# A minibinder on the helices and loops of a RidA family protein

The surface covered by this 69-residue minibinder lay across two helices and neighbouring loops of a RidA family protein from a Nitrososphaeria archaeon, mixing greasy side chains with charged ones.

Target: MVRFMTELRRHFSPSFGRRPYVSHATIVGDLVFVCGMGPNDLDADVEIQTEQTIMNIKTILEEVGSSLSKVAKVVVYLKDVSDYERMNNVYSKYFTDNPPARTCVQSTSPLHYLGQRVEMDVIAVIDRGSREKEVKHI

Starting binder: MKELRDGPYEAVFEKAPSDRYAVFKLYKVVGDESYPVMYFVAIPKNGKYRARVLGEEIYLDENANFVDA

A model of the two together, with the target as the first chain:
């Protein structure tokens, strides 16, 4: 009888730049942990930056067989808390039915880039059947 | 030139969450197959969409074709 152990899997997205010390996501059992993701256009206002951030997270989740609807927890990092309502106006379009747990904090660092107003990380669930198919990246 | 503009990539319109921007999905085309790459946000500008994707500035017409600025 083969004994199955909980495996820690590391995902490096083909869609984003890679650093040797950060995985874009990790998978432990049924849980997916997505790294902090930010916007693409640092000159954009907070609404567009929030949209880009959520879409970048969506990309990572879909690469590992999850989705925005399977997000259990979100942490939102704002450069300035005065952006809270503008961020929410976009956020609520994606997290309205059965919303995830959420923490929102103001962070002066480590929002790494000049002009970055928002960053998010998420924890999501994944179908164990999809994970067991050993999805390979291109 | 630039890899997205001149490479084997296609963009597909996904949605317009507001009149201020639209969301597209980028695919890489290999032979007869298309592989999803990422979503991106584009801003309407002078009858086109402008976006910054993977460090490259791109422009799309109303049919999501890559065009000049």
């Amino acid at each position: 009888m083969v004994r199955f152990m909980t495996e820690l899997r590391r995902h490096f997205s083909p869609s984003f730049g890679r650093r040797p010390y950060v995985s874009h996501a990790t998978i432990v059992g049924d849980l997916v942990f997505v790294c902090g993701m930010g916007p693409n256009d640092l000159d954009a206002d907070v609404e567009i930056q929030t949209e880009q951030t959520i879409m970048n997270i969506k990309t990572i989740l879909e690469e590992v067989g999850s989705s925005l609807s399977k997000v259990a927890k979100v942490v939102v990092y704002l450069k300035d808390v005065s952006d809270y309502e503008r961020m929410n106006n976009v956020y609520s379009k994606y997290f309205t039915d059965n919303p995830p747990a959420r923490t929102c904090v103001q962070s002066t660092s480590p929002l790494h880039y000049l002009g970055q107003r928002v960053e998010m990380d998420v924890i999501a669930v994944i179908d164990r059947g999809s994970r067991e198919k050993e999805v390979k990246h291109i | 030139m630039k890899e997205l503009r001149d490479g084997p990539y296609e963009a597909v319109f996904e949605k317009a969450p507001s009149d201020r921007y639209a969301v597209f999905k980028l695919y890489k085309v290999v032979g007869d197959e298309s592989y999803p790459v990422m979503y991106f946000v584009a801003i309407p500008k002078n009858g086109k969409y402008r976006a910054r994707v993977l460090g490259e500035e791109i422009y799309l017409d109303e049919n999501a074709n890559f065009v000049d600025a």

Initially, the binder's strands lay over target I48, E51, M55 and T59, with salt bridges around the edges. All structures and outcomes here came from computation, and nothing was measured in a laboratory.

## Trial 1: Y35M+Y39Q

We begin in the binder's third strand. Y35 had no steady partner, while Y39 lay against target M55, K58 and E62 and hydrogen-bonded to T59 and E62. Predicted binding was much weaker, and no reliable pose emerged. Losing the well-connected ring of Y39 was the likelier cause.

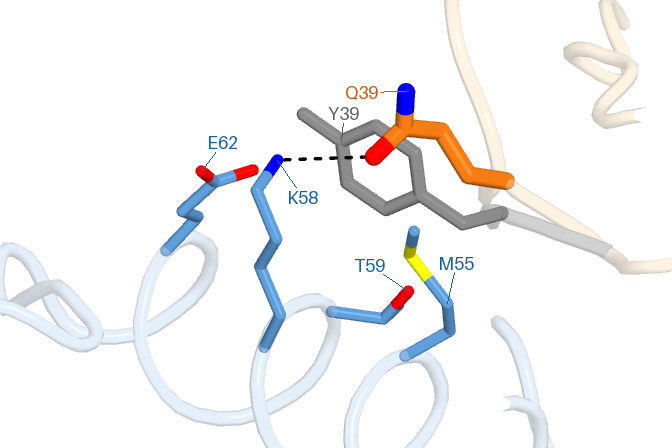
Y39Q beside target M55, K58, T59 and E62, with the old side chain gray, the new one orange and target residues blue. Each close-up shows one of several predicted models, with close polar atoms joined by dashes; some don't hold up in repeat predictions, and the text doesn't count them.

## Trial 2: K15E+S34A

Binder K15 grazed target Y94, and S34 had no lasting contact. The pair was predicted to strengthen binding and was kept. A34 and D32 made backbone hydrogen bonds to target K136 and I138, while Y27 and V29 settled against the same C-terminal tail. That pairing probably outweighed placing E15 near the like-charged target E51.

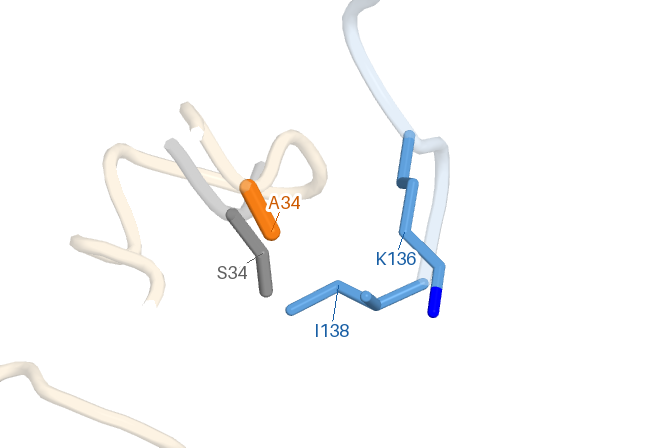
S34A with target K136 and I138.

## Trial 3: V12W+V37Y+Y39W

Binder V12 brushed target K136, V37 hydrogen-bonded to S15 through the backbone, and Y39 gripped the helix around M55. This variant was expected to be a weaker binder than the best design so far. W39 preserved the tyrosine's contacts and Y37 added target P14, although binder P17 lost its bond to K93. The contacts did not clearly explain the decline.

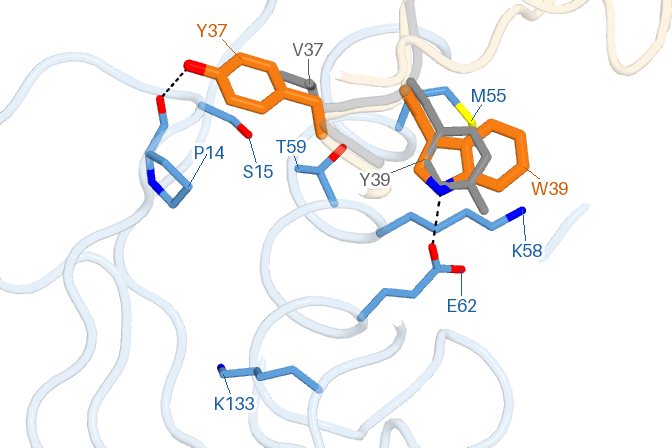
Y39W and V37Y near target P14, S15, M55, K58, T59 and E62.

## Trial 4: Y21K+D32F

Binder Y21 rested on target I48 and E51, hydrogen-bonding to the latter, and D32 paired with the backbone of I138. Replacing both was predicted to weaken binding greatly. No dependable pose remained, perhaps because lysine lacked the ring's flat packing surface.

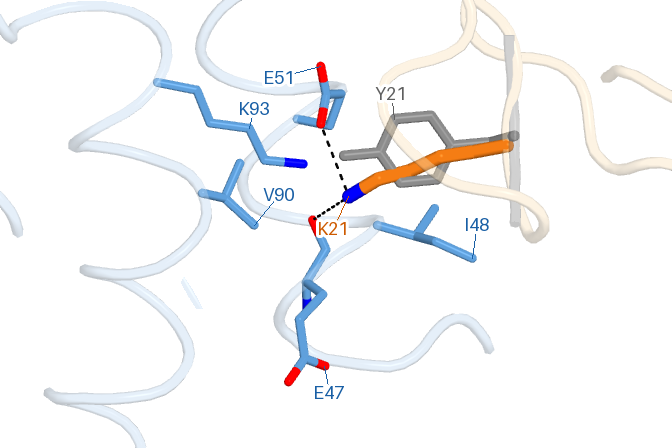
Y21K among target E47, I48, E51, V90 and K93.

## Trial 5: Y21D+D32L

These substitutions addressed the same binder residues, Y21 on target I48 and E51, and D32 on I138. Predicted binding was far weaker, again without a trustworthy pose. Neither charge appeared to replace the tyrosine, but position 32 changed both times and could share the blame.

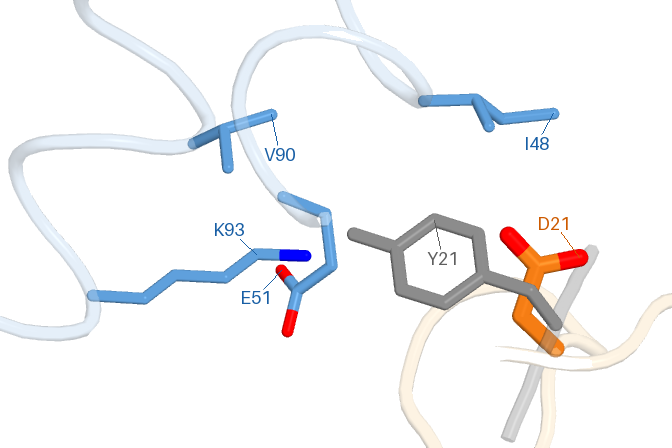
Y21D laid onto the earlier pose, near target I48, E51, V90 and K93.

## Trial 6: E15Q+R20N

Binder E15 sat near the like charge of target E51, and R20 formed a salt bridge with D45. The result was an expected weakening of binding. Q15 and N20 only skimmed the target, and binder K25 lost its bridge to E62. Giving up charge pairs may have cost more than relieving the repulsion gained.

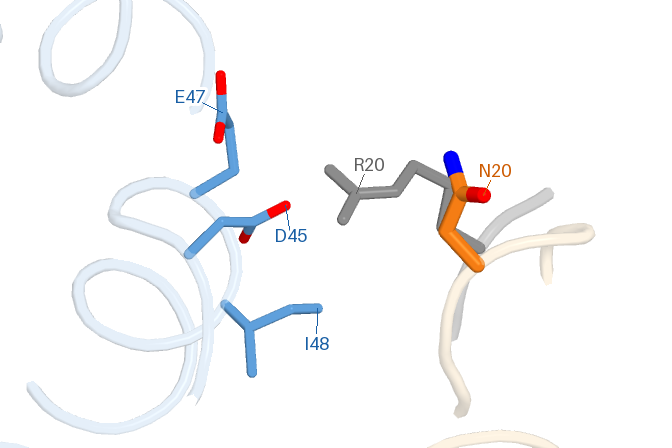
R20N beside target D45, E47 and I48.

## Trial 7: R5K+S18K

R5, in the binder's helix, had no regular partner, and S18 lightly touched target K93. Predicted binding was stronger, making this the best design so far. K5 stayed uninvolved, and K18 sat near the like-charged K93. The benefit was possibly indirect: binder E14 now bridged to target K58, while E15 and Y21 both engaged K93.

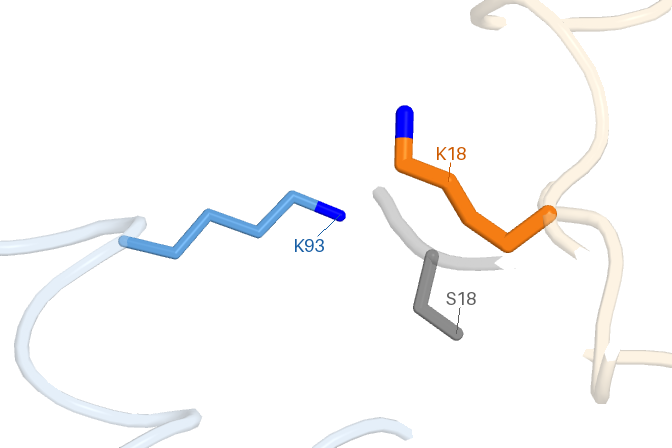
S18K next to target K93.

## Trial 8: V41K+R50Y

Binder V41 nestled against target E51, Q52 and M55, and R50 formed a salt bridge with D41. The variant was expected to be a much weaker binder, and it could not be placed with confidence. Crowding a long, charged chain into the valine's site, losing the bridge, or both could have been responsible.

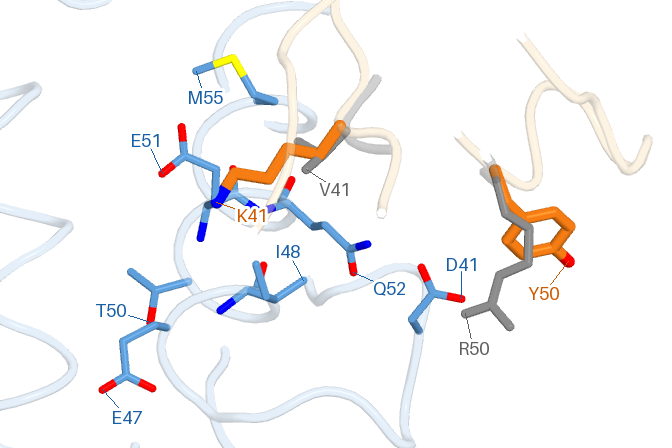
V41K and R50Y laid onto the earlier pose, near target D41, I48, E51, Q52 and M55.

## Trial 9: E15S+K25E

Binder E15 now bridged to target K93, though still near E51, and K25 bridged to E134. These substitutions were predicted to weaken binding sharply. S15 found no partner, E25 switched to target K133, and binder Y21 and V41 lost contact with I48 and M55, respectively. One new bridge apparently could not offset these losses.

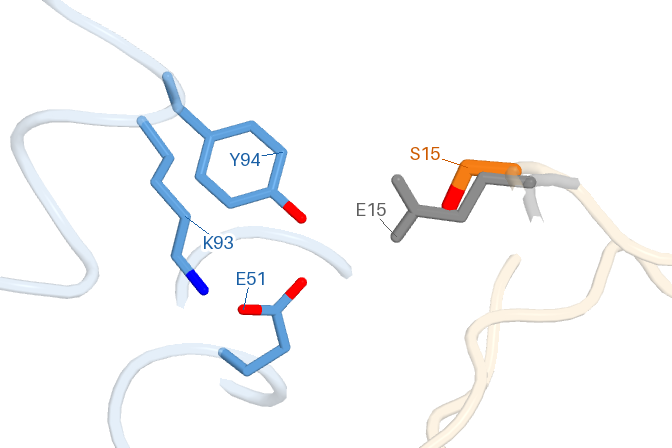
E15S with target E51, K93 and Y94.

## Trial 10: R20E+V23Y+E33L

Binder R20 paired with target D45, V23 touched M55, and E33 lay along V135 and H137. Predicted binding became much weaker, with no credible pose. Glutamate may have been repelled by D45, or tyrosine may have crowded M55; the three substitutions could not be separated.

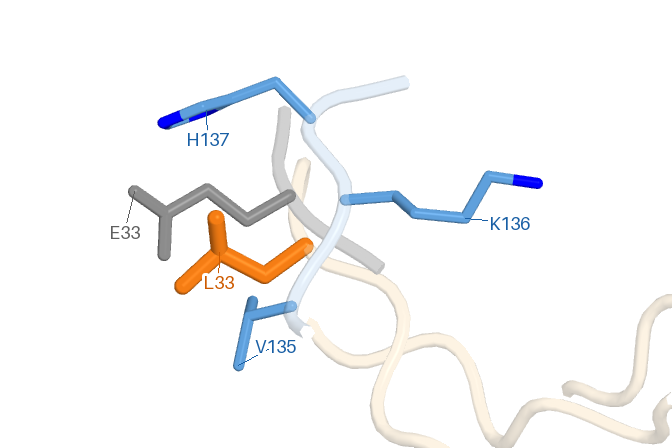
E33L beside target V135, K136 and H137.

## Trial 11: K18I+L54Y

Binder K18 lay near the positive target K93, and L54 leaned on S15. A weaker binder was expected from this pair. Y54 gained a hydrogen bond to the backbone of target S15, and I18 made only glancing contacts. However, binder E15 and Y21 both lost their bonds to K93, which plausibly mattered more.

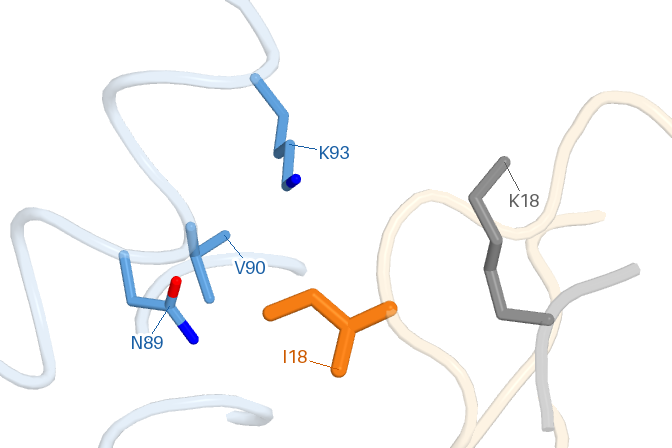
K18I near target N89, V90 and K93, with the old binder laid onto the new pose.

## Trial 12: A34S+M38Q

Binder A34 paired with the backbone of target K136, and M38 touched S15 and T59. Binding was predicted to be far weaker. Q38 retained both neighbours, but S34 let go, and binder Y27, D32 and E33 lost tail contacts too. This mirrored trial 2, suggesting that alanine supported the pairing.

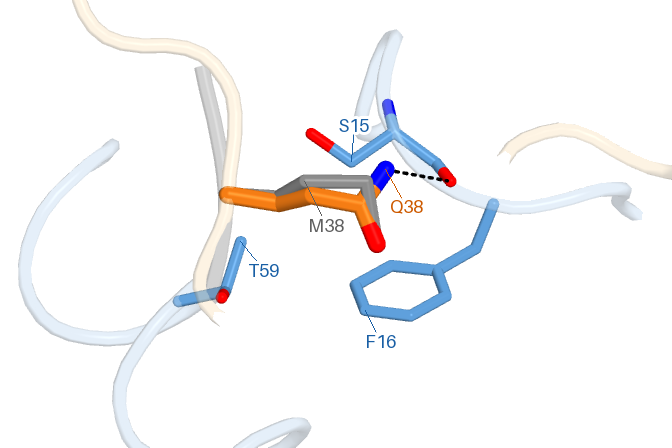
M38Q with target S15, F16 and T59.

## Trial 13: A34Y+I43K

Here A34, bonded to target K136, changed alongside binder I43, which rested on D41 and I48. The combination was predicted to weaken binding substantially. K43 kept I48 and gained a bridge to D41, yet the same tail contacts vanished. Position 34 seemed to tolerate bulk no better than a small polar group.

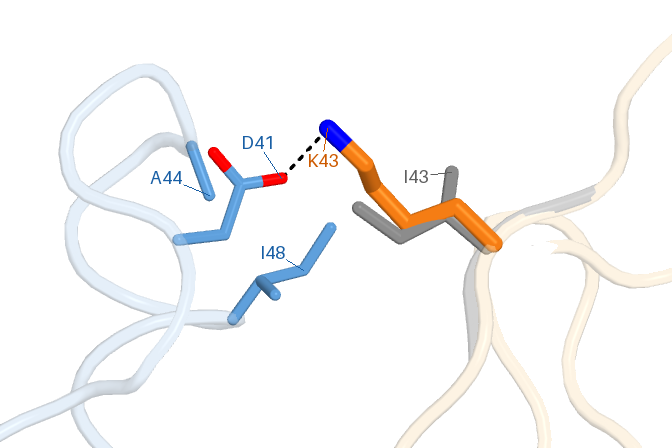
I43K near target D41, A44 and I48.

## Trial 14: K25S+L54A

Binder K25 bridged to target E134, and L54 lay against S15. Shortening both gave much weaker predicted binding. Neither replacement held a contact, presumably for lack of reach, and the links from binder E15 to K93 and Y21 to I48 also disappeared.

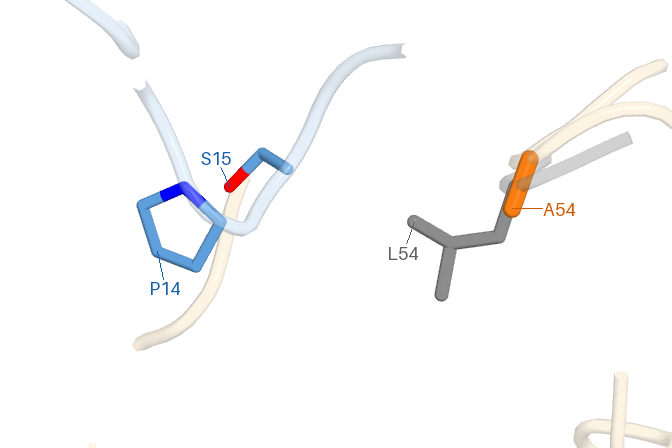
L54A beside target P14 and S15.

## Trial 15: M1W+R50G

Binder M1 had no consistent contact, whereas R50 paired with target D41. This design was expected to be a far weaker binder. Neither new residue engaged the target. The missing salt bridge was a likely cause, though glycine might also have loosened the binder's fourth strand.

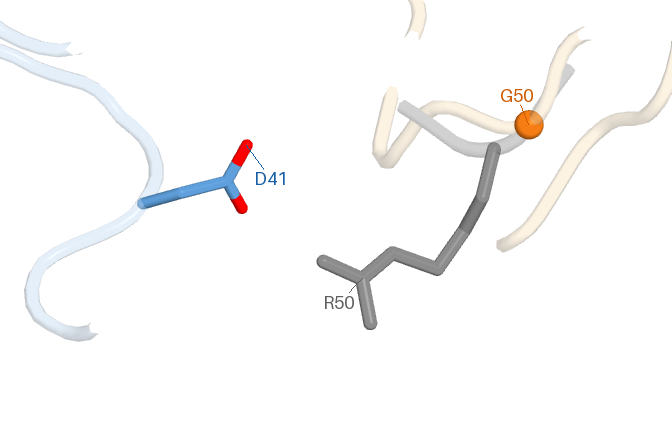
R50G with target D41.

## Trial 16: A16K+V23I+M38R

Binder A16 had no stable partner, V23 touched target M55, and M38 lay against S15 and T59. Predicted binding was stronger, and all three substitutions were kept. K16 remained uninvolved and I23 stayed on M55. R38 kept methionine's neighbours, added target F16, and hydrogen-bonded to N56 and the S15 backbone. Its long stem and polar tip probably suited this site, although its effect was not isolated.

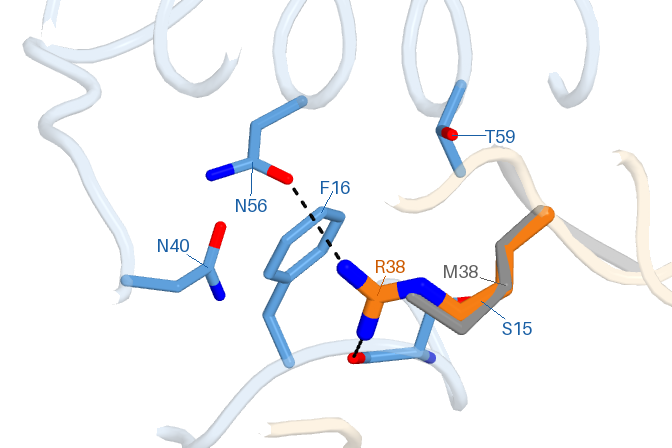
M38R among target S15, F16, N40, N56 and T59.

## What this target wants from a binder

The best design overall carried R5K+K15E+A16K+S18K+V23I+S34A+M38R, and its predicted binding was much stronger than that of the starting design.

Final binder: MKELKDGPYEAVFEEKPKDRYAIFKLYKVVGDEAYPVRYFVAIPKNGKYRARVLGEEIYLDENANFVDA

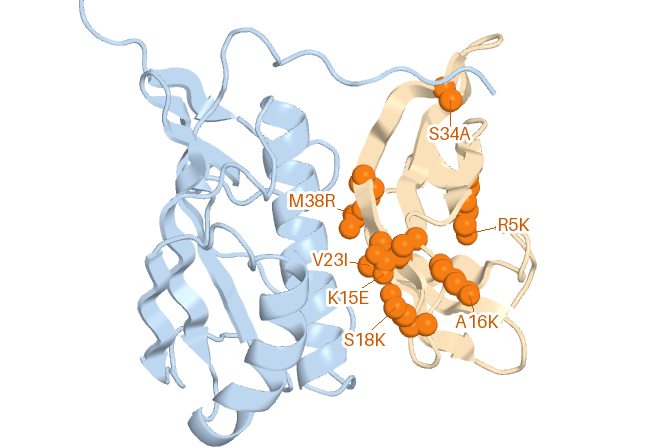
The final complex, with the target pale blue, the binder pale orange and side chains that differ from the start as orange spheres.

The predictions favored tyrosines at binder positions 21 and 39, packing and hydrogen-bonding along the target helix from I48 to E62, with compact hydrophobic residues at 23 and 41 over M55. Alanine at 34 accompanied backbone pairing with the target's tail, and arginine at 38 reached both N56 and the S15 loop, with leucine at 54 nearby. At the rim, they favored complementary charges: binder R20 and R50 facing target D45 and D41, and binder E14 and E15 facing K58 and K93.

They argued against replacing those tyrosines, putting serine or tyrosine at 34, charging position 41, or removing the bridges from 15, 20 and 50. Because substitutions always came in groups, each preference remained an inference.